# Learning from a modelled nanobody against a thioredoxin-family protein

The target is a thioredoxin-family protein from Pseudomonadota, possibly one domain of a longer chain. Such proteins commonly carry out redox chemistry through a Cys-X-X-Cys motif, here Cys32-Pro33-Pro34-Cys35.

Target: MMSVQAINQQQFTELQTLKQGVQLYRFWAPWCPPCRAMGPIYEQVAEMLGTKALFGEVNVDEEPTLSAAHAIRSIPTLVIYKDGSEVKRFSGLMNAKDLQALTEQYL

The site centres on that motif and the exposed Trp31 beside it. Around them lie the Arg73 to Pro76 loop, the stretch from Ser91 to Leu93, and the polar or charged residues Arg36, Asp61 and Thr65. It is a mostly greasy surface with a charged rim.

The binder is a nanobody, a single antibody domain that makes contact mainly through three loops, CDR1 to CDR3. Numbering is sequential along each chain, not an antibody scheme.

Starting binder: QVQLQESGGGLVQAGGSLRLSCAASGSVSGIEVMGWYRQAPGKQRELVAHSPSGESPKYADSVKGRFTISRDNAKNTVYLQMNSLKPEDTAVYYCNAYVWRGPIMFEAYWGQGTQVTVSS

The predicted pose of the binder on its target:
């Protein structure tokens, strides 16, 4: 079944080369309490919607180039891609209802 | 707004030492994590070391035992003591800080970078 996938630079490039579908990328760090609080929320929504979109996460400590390329100015930050283009981003902790609703806008 | 200013970079022979400094200014209350990243020519930026509040520092494997991060909270300054330098340590070193902005997020700030060149 679909689950939250850790994404590195190579994987991001491969996913976005297809220019298809909906992908979410959560930028986070292990030392960040609101990022950790979002983890179970993100997993919950990924369980519900994972057949319709890819749910990825990017550890900013391990992927600083990918984070810089997205101009990440805060964490946690959610970035949504549709058909190879960024269509939305949101910064800060978000509850499951809002995350689900936001994601569904782009499905 | 937080501004970060690096200093202490330069040219050094292999086996030598340098100490980098990064002073934070502006709205500095709430700085919870400070750290150092580096980017060598043709390479991706990588974490060198960071110092989260209330946790032990974390280091890249390539620098463990040679580099030490420390903080002076009174001066809002982070240091990187770099010993036993190798040519492979040649890079631009960037200071980074994360600032607590309430229960839902941290904001990230970056310095302009300081060049470290290690000659063989």
């Amino acid at each position: 079944m679909m689950s939250v996938q850790a994404i590195n630079q190579q994987q991001f490039t491969e996913l976005q080369t297809l220019k298809q579908g909906v992908q979410l990328y959560r930028f986070w760090a292990p030392w960040c309490p609101p990022c950790r609080a979002m983890g179970p929320i993100y997993e919950q929504v990924a369980e519900m919607l994972g057949t319709k979109a890819l749910f990825g996460e990017v550890n900013v400590d391990e992927e600083p180039t990918l984070s810089a390329a997205h101009a990440i100015r805060s964490i946690p930050t959610l970035v949504i891609y549709k058909d190879g283009s960024e269509v939305k981003r949101f910064s800060g902790l978000m509850n499951a209802k809002d995350l689900q609703a936001l994601t569904e806008q782009y499905l | 707004q937080v501004q970060l200013q690096e200093s202490g970079g330069g040219l050094v022979q292999a086996g030598g030492s340098l100490r980098l400094s990064c002073a934070a200014s502006g709205s500095v209350s709430g700085i919870e994590v400070m750290g150092w990243y580096r980017q060598a020519p043709g390479k991706q930026r990588e974490l060198v070391a960071h110092s989260p509040s209330g946790e032990s520092p974390k280091y890249a494997d390539s620098v463990k035992g040679r580099f030490t991060i420390s903080r002076d909270n009174a001066k809002n300054t982070v240091y990187l003591q770099m010993n036993s330098l190798k040519p492979e340590d040649t890079a631009v070193y960037y200071c980074n800080a994360y600032v607590w902005r309430g229960p839902i997020m941290f904001e990230a700030y970056w310095g302009q970078g300081t060049q470290v060149t290690v000659s063989s």

Structures and binding effects alike are computed here; nothing has been measured. Each candidate is compared with the template, meaning the best design so far. The starting template has no reliably predicted placement on the target, so its residues can't yet be assigned contacts.

## 1. Val33Ile + Pro103Asn

Val33 sits in CDR1 and Pro103 in CDR3. The first swap lengthens an aliphatic side chain; the second replaces a rigid proline with a polar residue. Neither old residue has a dependable contact to lose.

The candidate is inferior by the score, so the template stays as it is. The new residues have no trustworthy contacts either, and nothing here separates the two swaps or explains the drop.

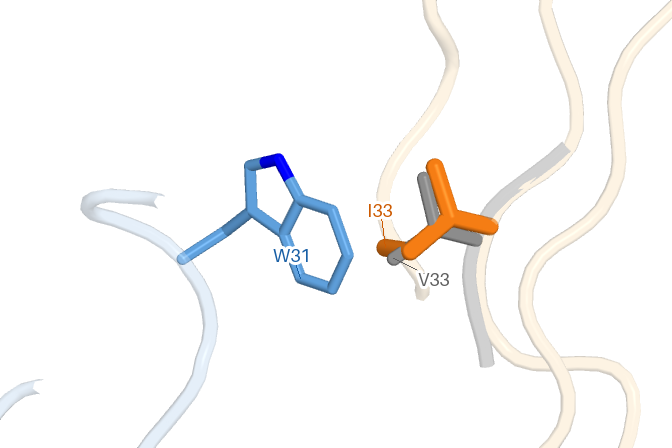
Close-up of Val33Ile near target Trp31, with the old side chain gray, the new one orange and the target blue. Dashes in these pictures mark polar contacts in a single prediction; some don't hold up in repeat predictions, and the text doesn't count them.

## 2. Tyr98Leu

Tyr98 is at the start of CDR3. This swap trades an aromatic ring with a hydroxyl for a smaller, purely aliphatic side chain. What Tyr98 touches is still unresolved.

By the model, this candidate is less likely to bind, and Tyr98 is kept. With no reliable pose before or after, the contacts don't say why.

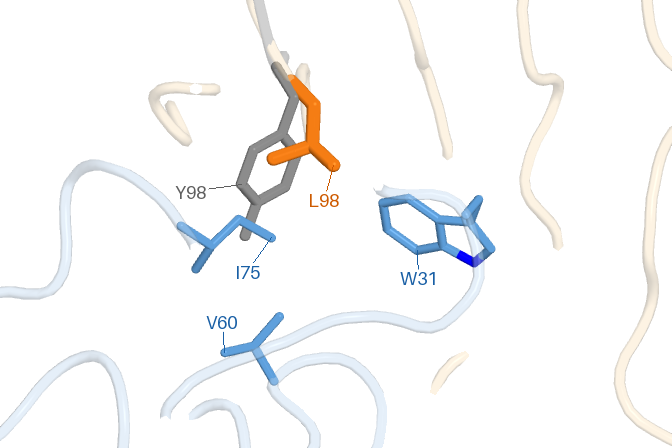
Close-up of Tyr98Leu with target residues Trp31, Val60 and Ile75.

## 3. Phe106Tyr

Phe106 lies further along CDR3. The swap keeps the ring and adds one hydroxyl, a small change in size but a real one in polarity. The old residue again has no settled partner.

The predicted effect is neutral: the candidate scores about level with the template, which keeps Phe106. The placement remains uncertain, so the hydroxyl neither rescues nor clearly harms the design.

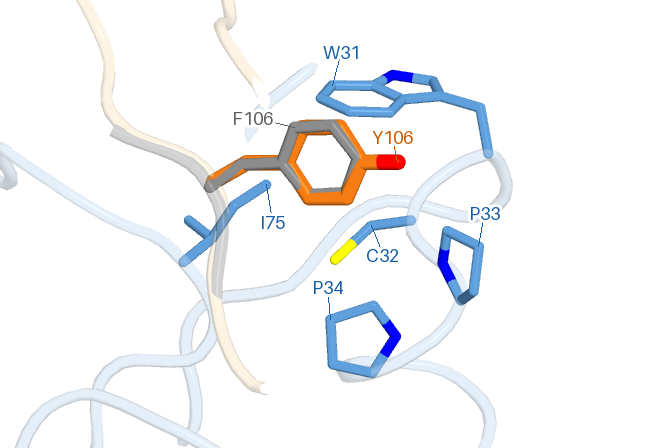
Close-up of Phe106Tyr with target residues Trp31, Cys32, Pro33, Pro34 and Ile75.

## 4. Val33Asp + Tyr98Gln + Met105Tyr

Three positions change together: a negative charge enters CDR1 at 33, a polar chain replaces the ring at 98, and a ring replaces the flexible Met105 in CDR3. None of the old residues has an assigned contact.

The predicted effect is negative, and none of the three swaps is carried forward. No contacts can be read with confidence, and the blame can't be divided among them.

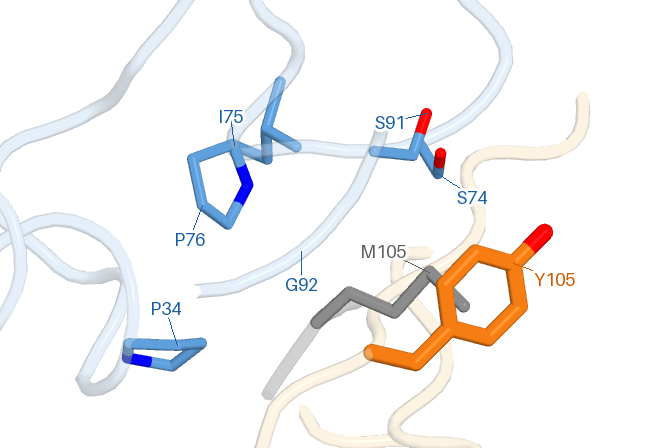
Close-up of Met105Tyr with target residues Pro34, Ser74, Ile75, Pro76, Ser91 and Gly92.

## 5. Phe106Leu

Position 106 returns, this time with its ring replaced by a compact, branched aliphatic chain. Phe106 still has no reliable contact in the template.

This candidate is far superior by the score, and Leu106 joins the template. The model now settles on a placement: Leu106 lies against target Trp31, Cys32 and Pro34, while its backbone hydrogen-bonds with the backbone of Ile75. As this is a single swap, the gain belongs to it. Probably the smaller aliphatic chain suits this greasy spot better than a bulky ring.

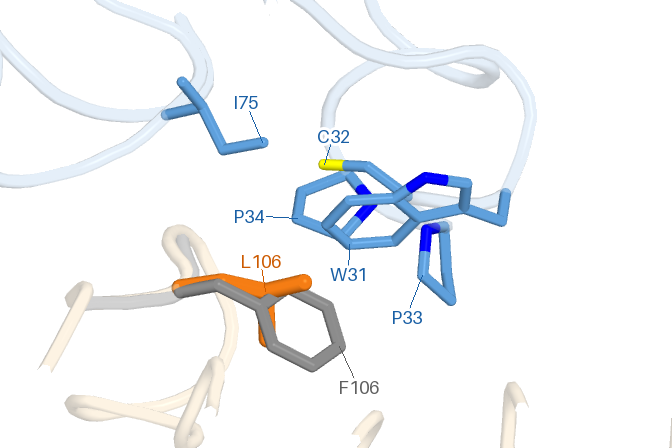
Close-up of Phe106Leu with target residues Trp31, Cys32, Pro33, Pro34 and Ile75.

## 6. Ile104Met + Leu106Lys + Ala108Gln

All three positions are in CDR3. In the template, Ile104 rests on target Gly92 and Leu93 and pairs backbone to backbone with Leu93. Leu106 has the contacts just described, and Ala108 makes a backbone hydrogen bond with Arg73.

The candidate is far less likely to bind, by the model, so all three old residues stay. The confident placement disappears. Putting a charged lysine where leucine met a greasy surface is a plausible cause, though the other two swaps may contribute.

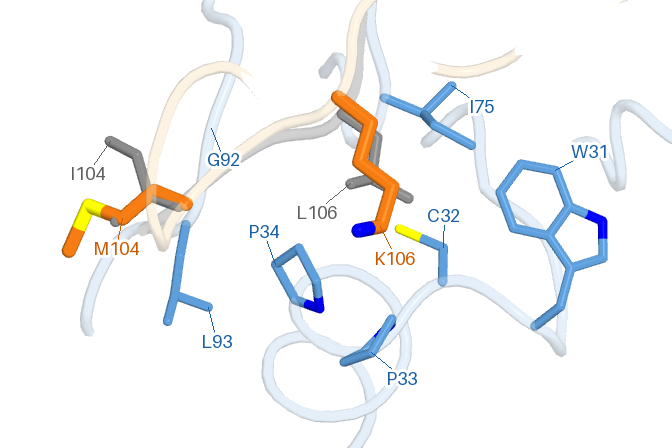
Close-up of Leu106Lys and Ile104Met with target residues Trp31, Cys32, Pro33, Pro34, Ile75, Gly92 and Leu93.

## 7. Ile104Phe

Here Ile104, with its contacts to Gly92 and Leu93, is changed alone. The swap keeps the position hydrophobic but adds a ring.

The score barely separates the two, and the template keeps Ile104. Phe104 retains the backbone bond and the packing on Leu93 but loses touch with Gly92; elsewhere, the binder's Glu32 no longer meets Pro33. The extra bulk seems to bring no net benefit.

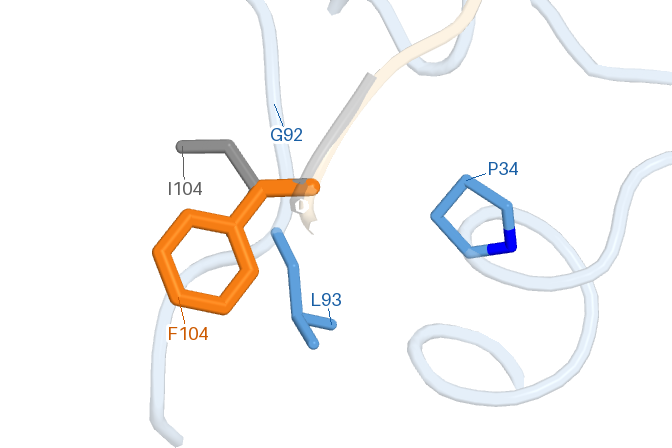
Close-up of Ile104Phe with target residues Pro34, Gly92 and Leu93.

## 8. Pro52Arg + Tyr98His + Leu106Trp

Pro52, in CDR2, leans on target Trp31. Tyr98 packs against Trp31 and Ile75, and Leu106 still covers Trp31, Cys32 and Pro34. The swaps bring in a positive charge, a smaller polar ring and a very large ring.

By the score the candidate is far inferior; the template is unchanged. No dependable pose survives. All three altered residues touched Trp31, so disruption around that residue is a reasonable inference, but no single swap can be blamed.

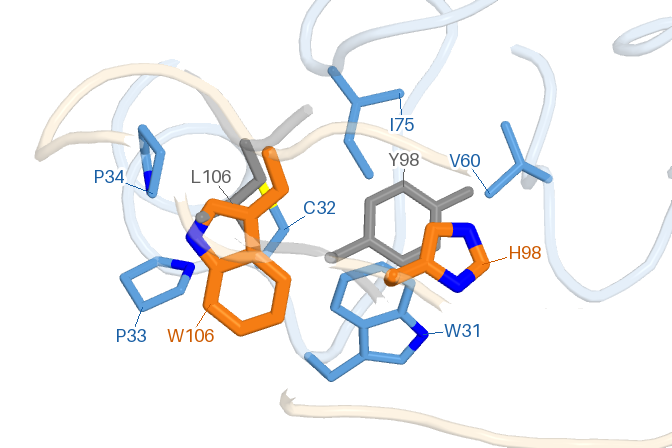
Close-up of Leu106Trp and Tyr98His with target residues Trp31, Cys32, Pro33, Pro34, Val60 and Ile75.

## 9. Ile104Ser

Ile104 is tested alone again, now with a small polar replacement for the side chain that sits on Gly92 and Leu93.

The model sees little to choose between candidate and template, and Ile104 remains. Ser104 still touches Gly92 and Leu93, although the backbone bond to Leu93 is no longer seen. This position apparently doesn't depend on a large greasy side chain.

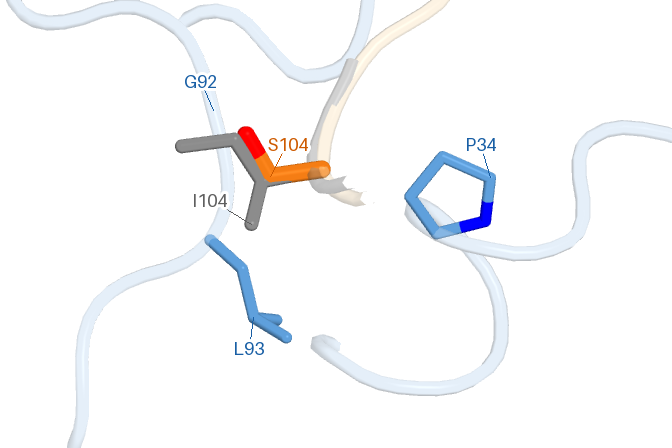
Close-up of Ile104Ser with target residues Pro34, Gly92 and Leu93.

## 10. Glu32Tyr + Met105Glu

Glu32, in CDR1, touches target Pro33. Met105, in CDR3, rests on Ser91 and Gly92. One swap replaces a charge with a ring, and the other puts a charge in place of a greasy chain.

The candidate is more likely to bind, by the model, and both swaps enter the template. Tyr32 now reaches Trp31 as well as Pro33, while Glu105 hydrogen-bonds to Ser74 and keeps its neighbours Ser91 and Gly92. A salt bridge between the binder's Glu55 and Arg36 is lost. An aromatic residue beside Trp31 and an acid beside a serine are both sensible chemistry, but their shares of the gain are unknown.

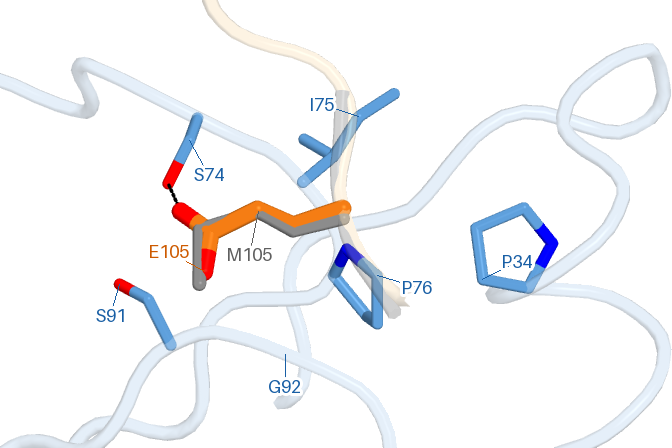
Close-up of Met105Glu with target residues Pro34, Ser74, Ile75, Pro76, Ser91 and Gly92.

## 11. Ala108Tyr

Ala108 sits late in CDR3 and contributes a backbone hydrogen bond with Arg73. The swap replaces its tiny side chain with a large aromatic one.

The predicted effect is negative, so Ala108 stays. Yet Tyr108 keeps the backbone bond and gains more: its side chain packs on Ile72 and Arg73 and hydrogen-bonds to the backbone of Ile72. The contacts don't explain the loss; more contact is not automatically a better prediction.

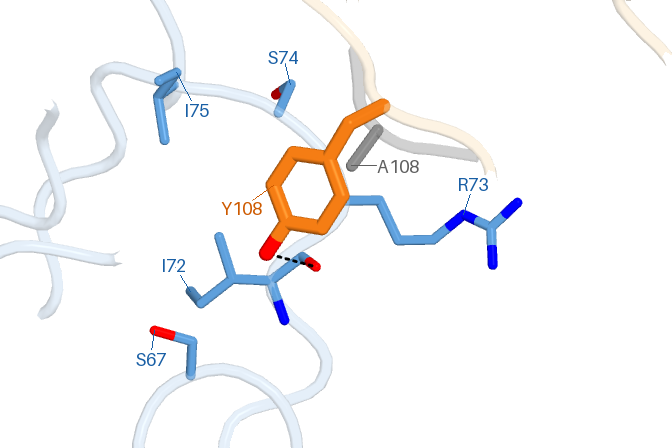
Close-up of Ala108Tyr with target residues Ser67, Ile72, Arg73, Ser74 and Ile75.

## 12. Tyr98Ile + Leu106Phe

Tyr98 packs on Trp31 and Ile75. Leu106 now covers Trp31 and Cys32 and keeps its backbone bond with Ile75. The pair swaps a ring for an aliphatic chain at 98 and does the reverse at 106.

This candidate is far inferior by the score, and neither swap is kept. The reliable placement is lost again. Restoring the bulky ring at 106 may well be part of the problem, but the change at 98 can't be excluded.

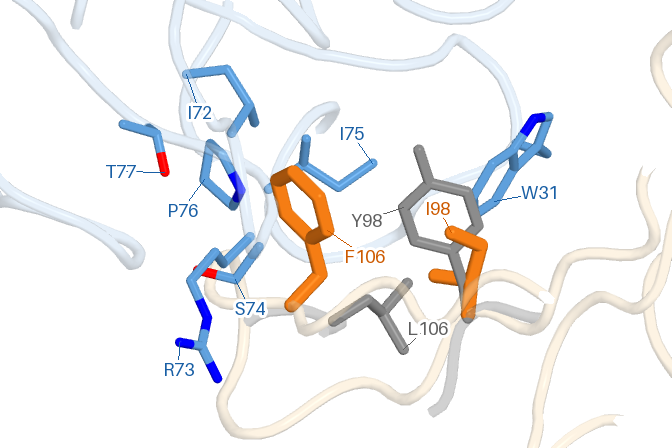
Close-up of Leu106Phe and Tyr98Ile, with the variant laid onto the earlier design's pose, near target residues Trp31, Ile72, Arg73, Ser74, Ile75, Pro76 and Thr77.

## 13. Tyr32His + Arg101Val + Ile104Asp

Tyr32 packs on Trp31 and Pro33; Arg101, in CDR3, has no steady partner; Ile104 rests on Gly92 and Leu93 and pairs with Leu93 through its backbone. The trio brings a smaller ring, removes a positive charge and adds a negative one.

The predicted effect is positive, and the template takes on all three. His32 keeps both packing contacts and hydrogen-bonds to the backbone of Trp31. Val101 still touches nothing steadily, and Asp104 keeps only Leu93. Elsewhere, the binder's His50 hydrogen-bonds to Asp61, and Glu55 packs on Trp31 and regains its salt bridge with Arg36. These polar gains may help, but the trio can't be untangled.

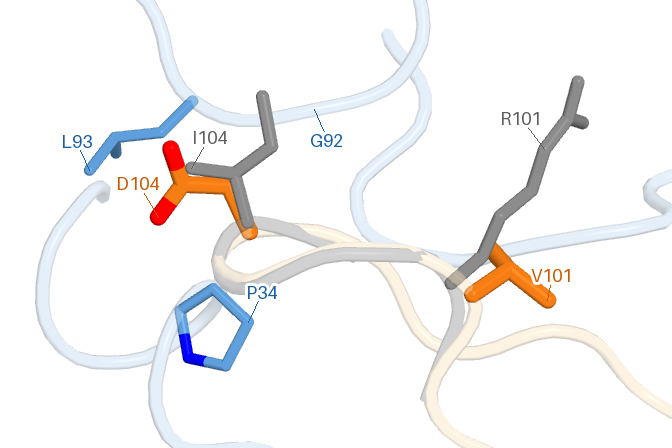
Close-up of Ile104Asp and Arg101Val with target residues Pro34, Gly92 and Leu93.

## 14. Val33Trp + His50Ser + Asp104Glu

Val33 packs on Trp31. His50, in CDR2, touches Trp31 and hydrogen-bonds to Asp61, while Asp104 lies against Leu93. The swaps enlarge 33, shorten 50 and lengthen the acid at 104.

Candidate and template come out nearly even, and the template is retained. Trp33 and Glu104 keep the old partners, but Ser50 has none. Contacts from Pro52 and Glu55 to Trp31 vanish, as does the Glu55 salt bridge. Perhaps the larger ring at 33 offsets some of this, though the contacts don't settle it.

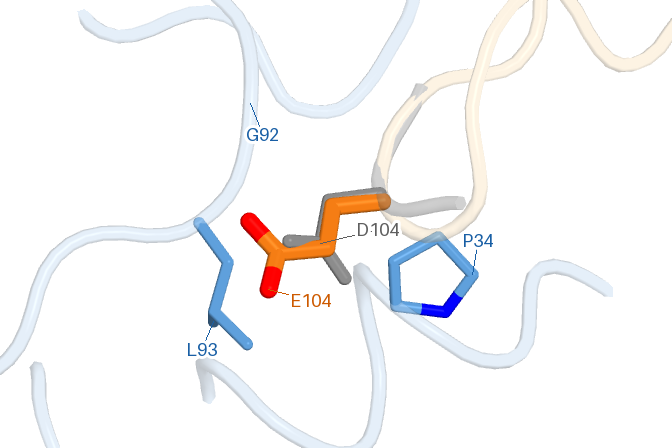
Close-up of Asp104Glu with target residues Pro34, Gly92 and Leu93.

## 15. His50Met + Glu55Tyr + Pro103Thr

His50 has its Trp31 and Asp61 contacts, Glu55 packs on Trp31 and bridges to Arg36, and Pro103 only grazes Pro34. The swaps remove a polar ring, a negative charge and a proline.

The candidate is less likely to bind, by the model, and the template holds. Met50 still packs on Trp31 and Asp61 but can't replace the hydrogen bond. Tyr55 hydrogen-bonds to Arg36 without the charge pairing, and Thr103 grazes Pro34 as before. Weaker polar matching to Asp61 and Arg36 is a likely factor, with no single swap singled out.

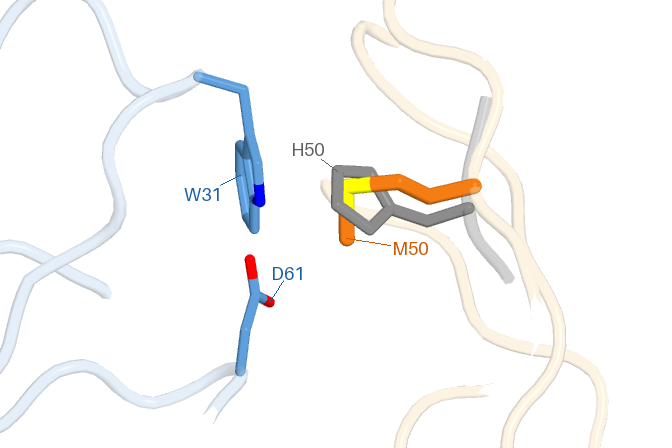
Close-up of His50Met with target residues Trp31 and Asp61.

## 16. Glu55Gln + Leu106Met

Glu55 packs on Trp31 and pairs with Arg36; Leu106 packs on Trp31 and Cys32, with its backbone bonded to Ile75. One swap removes a charge at nearly constant size, and the other exchanges one flexible greasy chain for another.

The predicted effect is close to nil, and both old residues stay. Gln55 loses the salt bridge but hydrogen-bonds to the backbone of Trp31. Met106 keeps the leucine's contacts and adds Pro33, while His32 loses Pro33. Methionine, also unbranched by any ring, seems a tolerable stand-in for leucine.

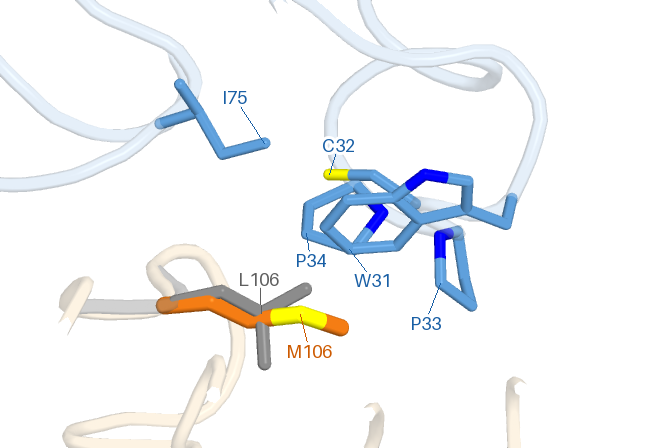
Close-up of Leu106Met with target residues Trp31, Cys32, Pro33, Pro34 and Ile75.

## 17. Asp104Tyr + Leu106Gly

Asp104 touches Leu93, and Leu106 holds its place over Trp31 and Cys32. The first swap adds a large ring; the second removes a side chain altogether.

The candidate is far inferior by the score, leaving the template intact. Its placement is no longer reliable. Glycine has no side chain to cover the greasy surface, which probably matters, though Tyr104 could also contribute.

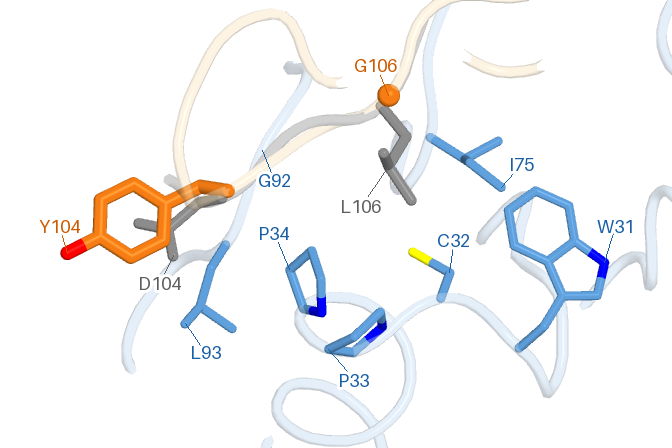
Close-up of Leu106Gly and Asp104Tyr with target residues Trp31, Cys32, Pro33, Pro34, Ile75, Gly92 and Leu93.

## The final design

The best design is the template set by Tyr32His + Arg101Val + Ile104Asp, which also carries Phe106Leu and Met105Glu. It is far superior to the start by the score, with a confidently predicted interface.

Final binder: QVQLQESGGGLVQAGGSLRLSCAASGSVSGIHVMGWYRQAPGKQRELVAHSPSGESPKYADSVKGRFTISRDNAKNTVYLQMNSLKPEDTAVYYCNAYVWVGPDELEAYWGQGTQVTVSS

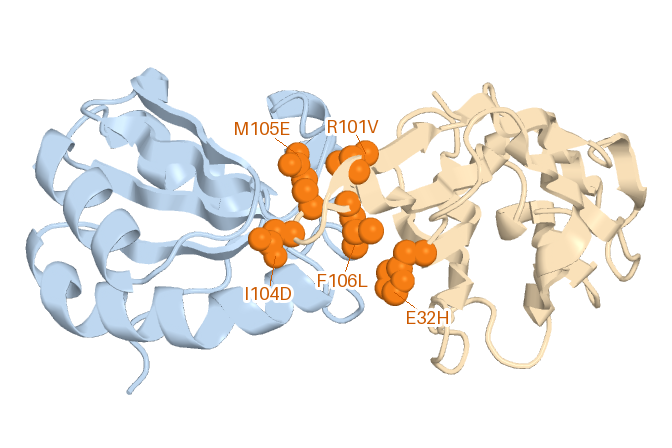
The whole final complex, with the target pale blue, the binder pale orange and the side chains that differ from the start shown as orange spheres.

## What this target wants from a binder

The predictions favor a compact greasy residue at 106, over Trp31 and Cys32. Leucine is the clearest choice and methionine looks tolerable. Aromatic rings, lysine and glycine all appear in candidates without a reliable pose, though only the exchange of phenylalanine for leucine was isolated in a gain.

Tyr98 is worth keeping for its packing on Trp31 and Ile75: every replacement did worse, although only leucine was tried alone, before a pose existed. At 108, a small residue is favored, since tyrosine alone scored worse despite added contacts.

Around this core, polar groups suit the rim. Glu105 can meet Ser74, His32 the backbone of Trp31, His50 Asp61, and Glu55 Arg36. Their individual value is less certain, because they changed in groups, and candidates lacking the contacts of His50 or Glu55 sometimes held level. Position 104 is forgiving: isoleucine, phenylalanine and serine score alike, and acids also appear in good designs.

The main things to avoid are bulk or charge at 106, losing the ring at 98, and judging a design by its number of contacts alone.